# Reading a nanobody interface with a NIPSNAP domain protein

The target is a NIPSNAP domain-containing protein from Alphaproteobacteria: MIIDHRTYTVRHGHMKQYLEQFERVALPIQLRHLGKFIGSFVSDIGPQNQVVHIWAYDDITDRETRRANMAADPEWQAFLTLNAGSFVAQENKILKPTTFTKL

The starting binder is a nanobody: DVQLVESGGGLVQPGGSLRLSCAASGFTFSDYIMGWFRQAPGKEREFIGAIGGKSGRTFYAVSVKGRFTISRDNSKNTLYLQMNSLRPEDTAVYYCAAARDDEALLLGLGYWGQGTLVTVSS

The site combines target helices, which carry Ile60, Glu64, Arg67, Trp76 and Leu80, with strand residues Arg6, Tyr8 and Gln90 and the loop residue Phe87. Two of the nanobody's binding loops make most of the contacts: CDR2 lies along the helix bearing Glu64, while CDR3 brings acidic side chains to the target's arginines and leucines to its nonpolar surface.

All structures here are modeled, and the effects on binding are estimates that no experiment has tested. Each candidate is compared with its parent, the best design so far. Numbering is sequential along each chain and follows no antibody scheme.

## 1. Lys54 to Phe

What happens when Lys54 to Phe puts an aromatic ring in CDR2?

Result: Predicted affinity increases greatly, and this candidate becomes the parent. The lysine only grazes target Glu64, whereas phenylalanine rests against Ile60 and Glu64 and adds a backbone hydrogen bond to the latter, as does binder Gly53. Covering nonpolar helix surface plausibly outweighs the packing lost at binder Val62 and Leu109.

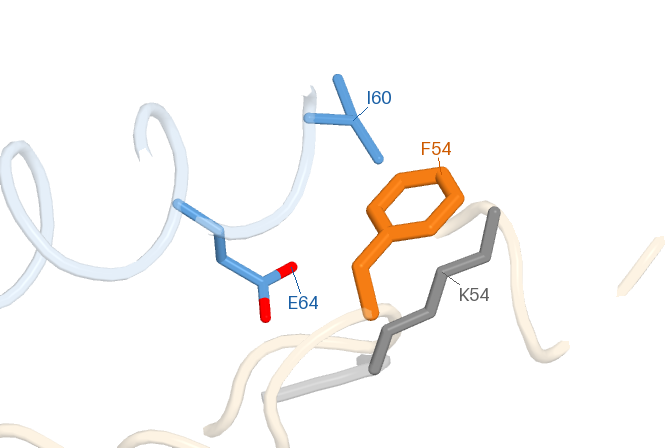
Lys54 to Phe beside target Ile60 and Glu64, with the old side chain gray, the new one orange and target residues blue. The close-ups each come from a single predicted structure, whose polar contacts are dashed; a bond that most other predictions lack is treated as absent in the text.

## 2. Glu103 to Trp

How does a ring fare in CDR3, with Glu103 to Trp?

Result: Predicted affinity decreases, so the parent stays. Glutamate forms salt bridges with target Arg6 and Arg67 and a hydrogen bond with Tyr8. Tryptophan trades these for wider packing that takes in Trp76, Phe79 and Phe87, while binder Leu107 leaves target Ala84. The bulky ring may fit too awkwardly to repay the lost bonds.

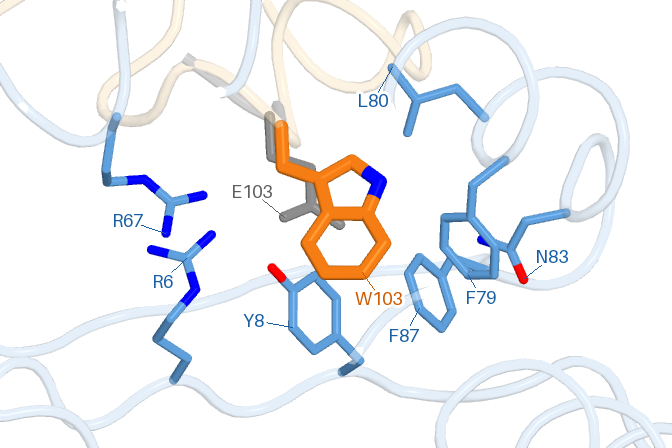
Glu103 to Trp among target Arg6, Tyr8, Arg67, Phe79, Leu80 and Phe87.

## 3. Gly52 to Tyr and Ala104 to Ile

What follows from enlarging two small residues, Gly52 to Tyr in CDR2 and Ala104 to Ile in CDR3?

Result: Predicted affinity increases, and both edits carry forward. The original residues hardly reach the target. Tyrosine now lies across target Glu64, Arg67 and Ala68, and isoleucine meets Gln90. Both appear to fill unused space, but their contributions cannot be separated here.

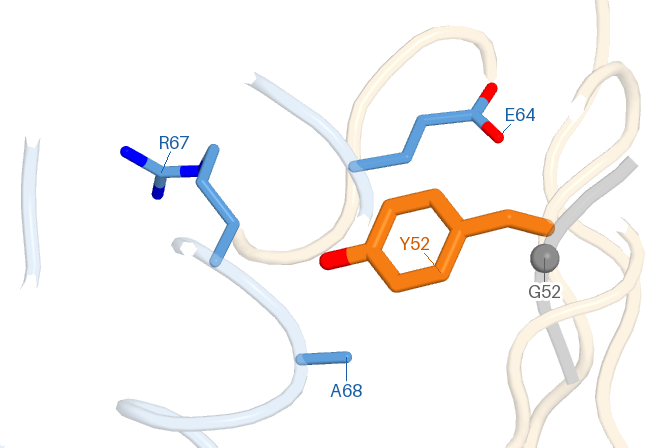
Gly52 to Tyr with target Glu64, Arg67 and Ala68.

## 4. Phe54 to Leu and Leu106 to Gly

And what of shrinking two, Phe54 to Leu in CDR2 and Leu106 to Gly in CDR3?

Result: The pair decreases predicted affinity and is set aside. Leucine at 54 keeps target Ile60 but misses Thr61, which the ring touches in this parent. Glycine gives up target Leu80, and binder Leu107 loses target Phe87. Reduced nonpolar contact in either loop could be responsible.

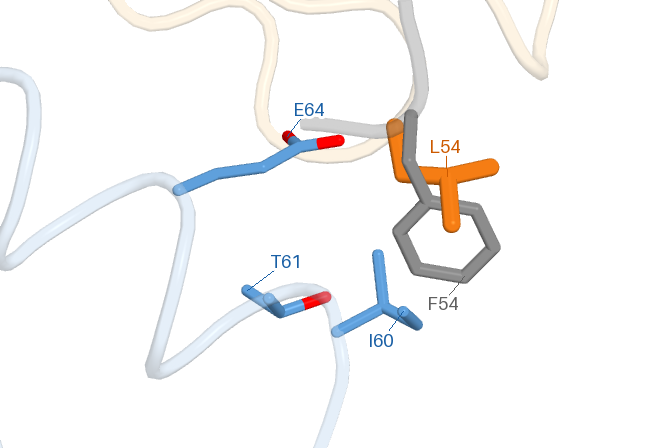
Phe54 to Leu near target Ile60, Thr61 and Glu64.

## 5. Asp101 to Arg and Ile104 to Val

How does CDR3 respond to Asp101 to Arg together with Ile104 to Val?

Result: Predicted affinity decreases sharply, and neither edit is kept. Aspartate pairs with target Arg6 and Arg63; arginine forfeits both salt bridges and settles against Gln90 and Glu91. The shorter valine only brushes Gln90. Charge reversal beside the arginines is the likelier cause, though it is not isolated.

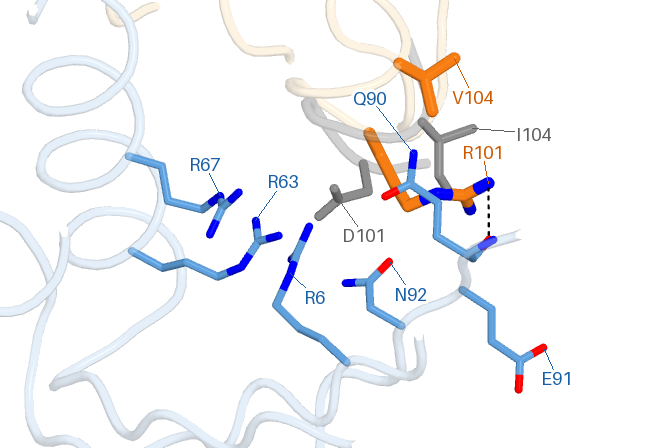
Asp101 to Arg and Ile104 to Val with target Arg6, Arg63, Gln90 and Glu91.

## 6. Tyr52 to Asn

What does a small polar amide do in CDR2, with Tyr52 to Asn?

Result: Predicted affinity decreases, and tyrosine stays. Asparagine still touches target Glu64 but no longer reaches Arg67 or Ala68. A broad, flat ring may suit this helix face better than a short amide.

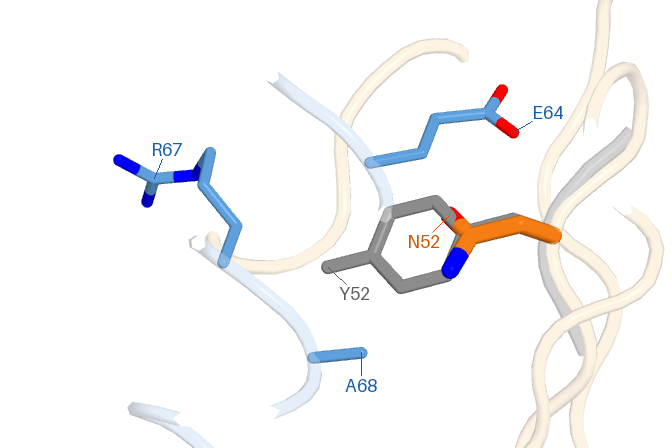
Tyr52 to Asn beside target Glu64, Arg67 and Ala68.

## 7. Tyr52 to His

Where does Tyr52 to His, a smaller ring at the same position, fall?

Result: Predicted affinity is about unchanged, and the parent is retained. Like asparagine, histidine keeps only target Glu64 of tyrosine's three partners, so the contacts do not explain the different outcomes. Aromatic character, which histidine shares with tyrosine, is one possible reason.

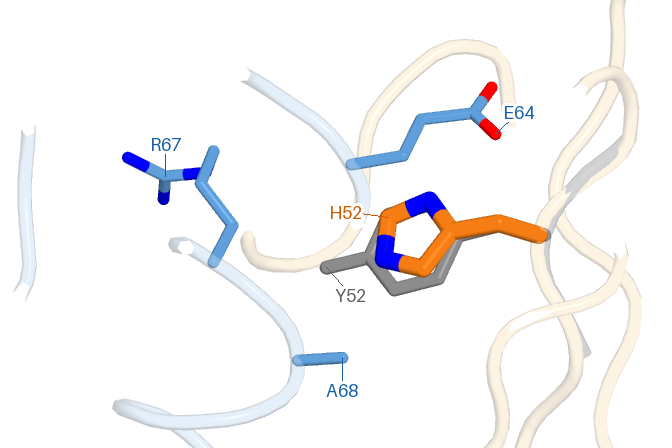
Tyr52 to His beside target Glu64, Arg67 and Ala68.

## 8. Glu103 to Ile

What if Glu103 to Ile replaces a CDR3 charge with a branched hydrocarbon?

Result: Predicted affinity holds roughly level, and glutamate stays. The salt bridges to target Arg6 and Arg67 and the hydrogen bond to Tyr8 disappear, while isoleucine nestles against Tyr8, Trp76 and Leu80. This pocket has both charged and nonpolar walls, and compact packing can apparently compensate where tryptophan's bulk does not.

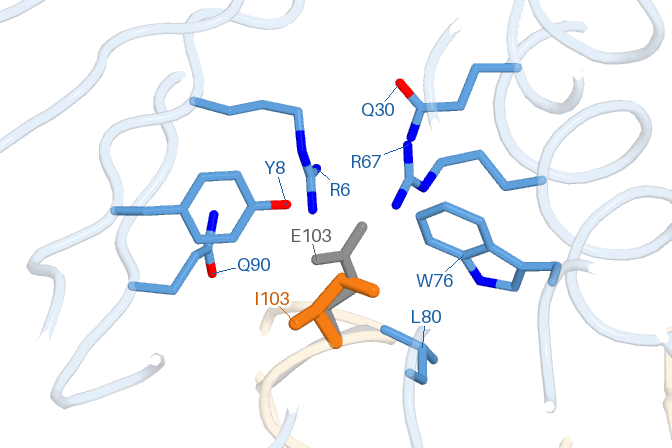
Glu103 to Ile among target Arg6, Tyr8, Arg67, Trp76 and Leu80.

## 9. Ser55 to Asp and Glu103 to Arg

What comes of changing charge in both loops, Ser55 to Asp in CDR2 and Glu103 to Arg in CDR3?

Result: Predicted affinity decreases steeply, and the parent stands. The candidate cannot be placed reliably on the target, so its contacts are unknown. In the parent, Ser55 hydrogen-bonds to target Glu64 and Glu103 pairs with target Arg6 and Arg67, so either edit could bring like charges together.

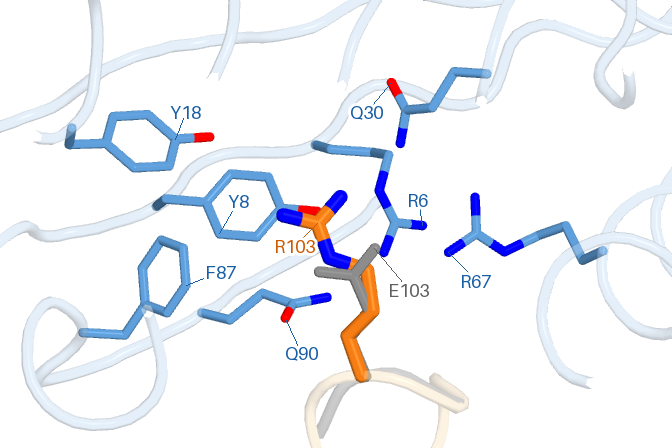
Glu103 to Arg, with the candidate laid onto the parent's pose, near target Arg6, Tyr8 and Arg67.

## 10. Ser55 to Asp

What does Ser55 to Asp do alone?

Result: Predicted affinity again decreases steeply, and serine is kept. Serine hydrogen-bonds to target Glu64 and sits against it, whereas aspartate finds no lasting contact. Binder Tyr52 and Phe54 also lose contacts with target Glu64, and Phe54 leaves Ile60. Repulsion between the two carboxylates probably displaces CDR2.

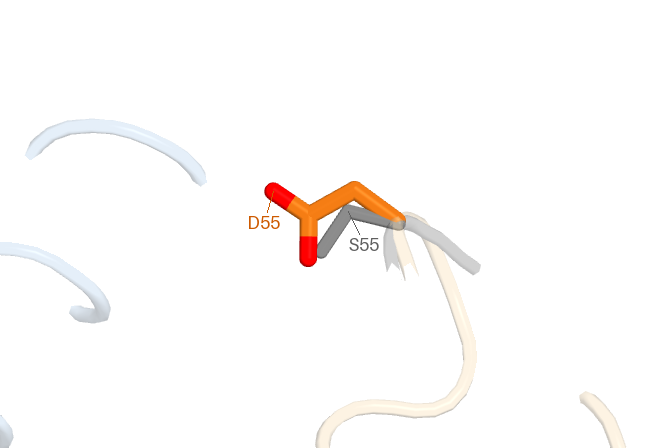
Ser55 to Asp, with the parent laid onto the new pose and no target residue near enough to draw.

## 11. Asp101 to Lys and Ile104 to Asn

Which way do Asp101 to Lys and Ile104 to Asn, both in CDR3, move the prediction?

Result: Predicted affinity decreases, so both are dropped. Lysine loses aspartate's salt bridges and puts a positive charge near target Arg6. Asparagine exchanges packing against target Gln90 for a hydrogen bond to it, seemingly too little compensation.

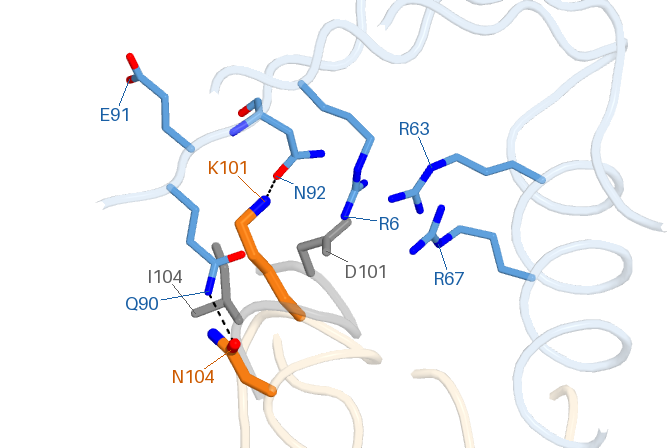
Asp101 to Lys and Ile104 to Asn with target Arg6, Arg63, Gln90 and Glu91.

## 12. Arg57 to Ala and Ile104 to Leu

What is the effect of Arg57 to Ala in CDR2 with Ile104 to Leu in CDR3?

Result: Predicted affinity increases, making this the parent. Arginine's packing against target Thr65 and hydrogen bond to Asn69 give way to alanine's contact with Glu64. Position 104 shifts from polar target Gln90 to Phe87, a natural partner for leucine. Either edit, or both, may account for the gain.

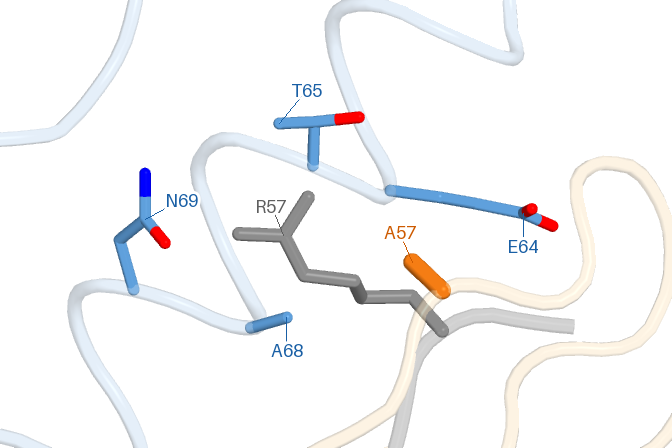
Arg57 to Ala along target Glu64, Thr65, Ala68 and Asn69.

## 13. Ala57 to Ser and Leu104 to Pro

How do those same positions take Ala57 to Ser and Leu104 to Pro?

Result: A large decrease in predicted affinity leaves the parent in place. Serine swaps contact with target Glu64 for a hydrogen bond to Thr65. Proline loses target Phe87 and scarcely reaches Gln90, and neighboring Glu103 loses target Leu80. Proline's constrained backbone may distort CDR3, although serine could share the cost.

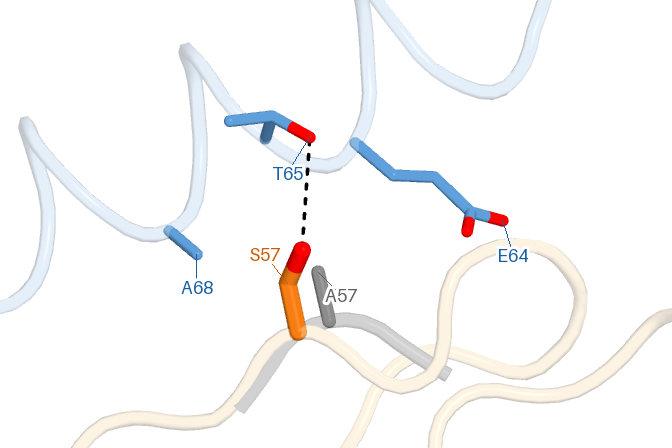
Ala57 to Ser near target Glu64, Thr65 and Ala68.

## 14. Leu107 to Met

Does it matter if Leu107 to Met exchanges one nonpolar CDR3 residue for another?

Result: Predicted affinity decreases, and leucine remains. Leucine sits against target Phe87, which methionine only skims. Binder Glu103 and Leu106 also lose target Leu80, suggesting that the branched shape seats this stretch better than a flexible chain does.

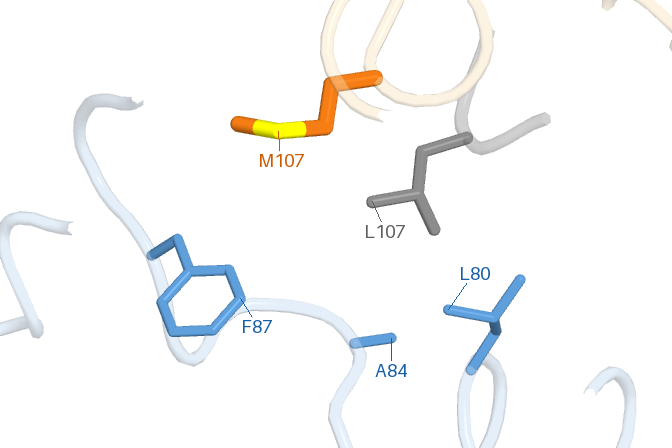
Leu107 to Met with target Leu80, Ala84 and Phe87.

## 15. Asp101 to Lys and Glu103 to Asp

What happens when two CDR3 acids change, Asp101 to Lys and Glu103 to Asp?

Result: Together they greatly decrease predicted affinity and are not kept. Lysine hydrogen-bonds to target Gln90 but loses the salt bridges to Arg6 and Arg63. Aspartate at 103 still pairs with target Arg6 and Arg67 but, one carbon shorter, misses Tyr8, Trp76 and Leu80. Both losses may contribute.

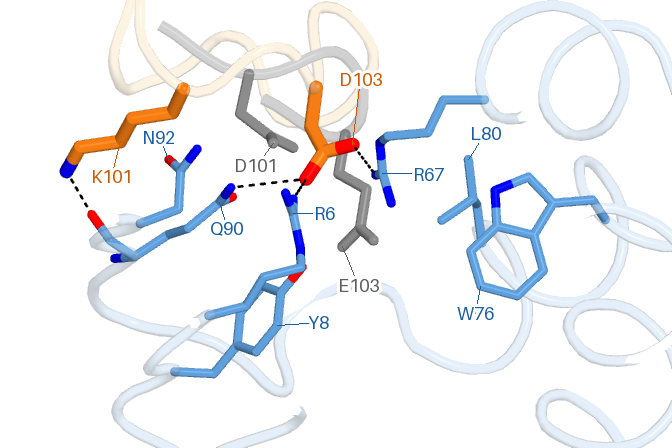
Asp101 to Lys and Glu103 to Asp among target Arg6, Tyr8, Arg67, Trp76, Leu80 and Gln90.

## 16. Ser55 to Ala and Leu104 to Phe

Where do Ser55 to Ala in CDR2 and Leu104 to Phe in CDR3 lead?

Result: Predicted affinity stays about the same, and the parent continues. Alanine loses the side-chain hydrogen bond to target Glu64 but keeps the backbone one, and binder Gly56 and Ala57 add their own. Position 104 moves from target Phe87 to Ala89 and Gln90. The serine hydroxyl looks dispensable, unless the edits offset each other.

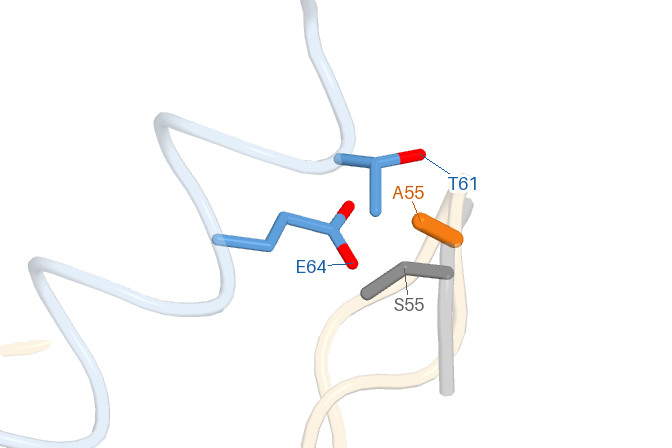
Ser55 to Ala beside target Thr61 and Glu64.

## 17. Tyr52 to Leu

How does a nonpolar side chain without a ring compare in CDR2, with Tyr52 to Leu?

Result: Predicted affinity decreases, so tyrosine is retained. Leucine keeps target Glu64 and Ala68 but loses Arg67, and binder Phe54 no longer rests against Glu64. Since histidine is tolerated without touching Arg67, ring shape may matter more than that contact.

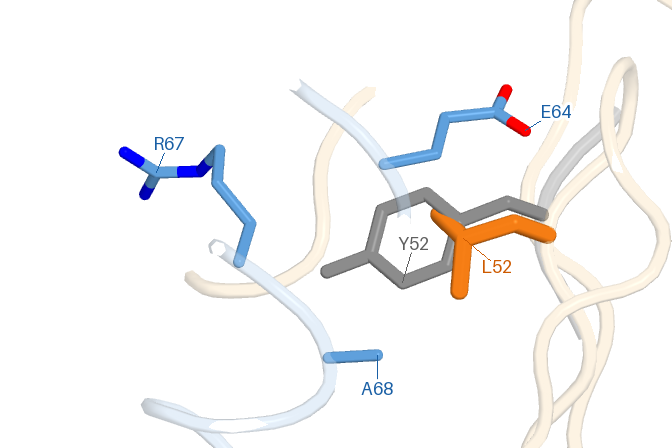
Tyr52 to Leu with target Glu64, Arg67 and Ala68.

## 18. Tyr52 to Lys

What does a positive charge do there, with Tyr52 to Lys?

Result: Predicted affinity decreases sharply, and the parent stays. Lysine touches target Glu64 but gives up the packing against Arg67 and Ala68, and its charge lies close to Arg67. Repulsion probably adds to the cost of removing the ring.

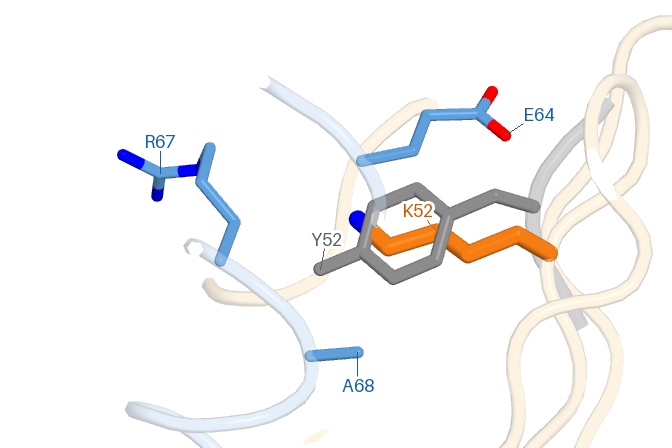
Tyr52 to Lys with target Glu64, Arg67 and Ala68.

## What this target wants from a binder

The best design is candidate 12, with far higher predicted affinity than the start. It carries Gly52 to Tyr, Lys54 to Phe, Arg57 to Ala and Ala104 to Leu.

Its sequence is: DVQLVESGGGLVQPGGSLRLSCAASGFTFSDYIMGWFRQAPGKEREFIGAIYGFSGATFYAVSVKGRFTISRDNSKNTLYLQMNSLRPEDTAVYYCAAARDDELLLLGLGYWGQGTLVTVSS

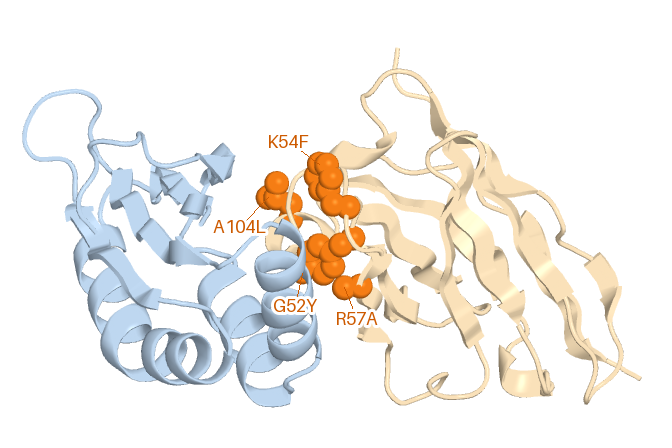
The final complex, with the target pale blue, the binder pale orange and side chains that differ from the start as orange spheres.

In CDR2, the predictions favor aromatic rings and small neutral residues around target Glu64. Phe54, against target Ile60, gives the only gain traced to a single edit. Position 52 prefers tyrosine or histidine to asparagine, leucine and especially lysine. Position 55 suits serine, and perhaps alanine, but aspartate should be avoided. Alanine at 57 is favored in company with Leu104.

In CDR3, the predictions favor acids facing target Arg6, Arg63 and Arg67, supplied by Asp101, Glu103 and the unedited Asp102. Every candidate with a positive residue at 101 loses predicted affinity, though each carries a second edit. Position 103 accepts glutamate or isoleucine more readily than tryptophan. Leucines at 104, 106 and 107 cover target Phe87 and Leu80. There the predictions argue against methionine at 107 and, from paired edits only, against proline at 104 and glycine at 106.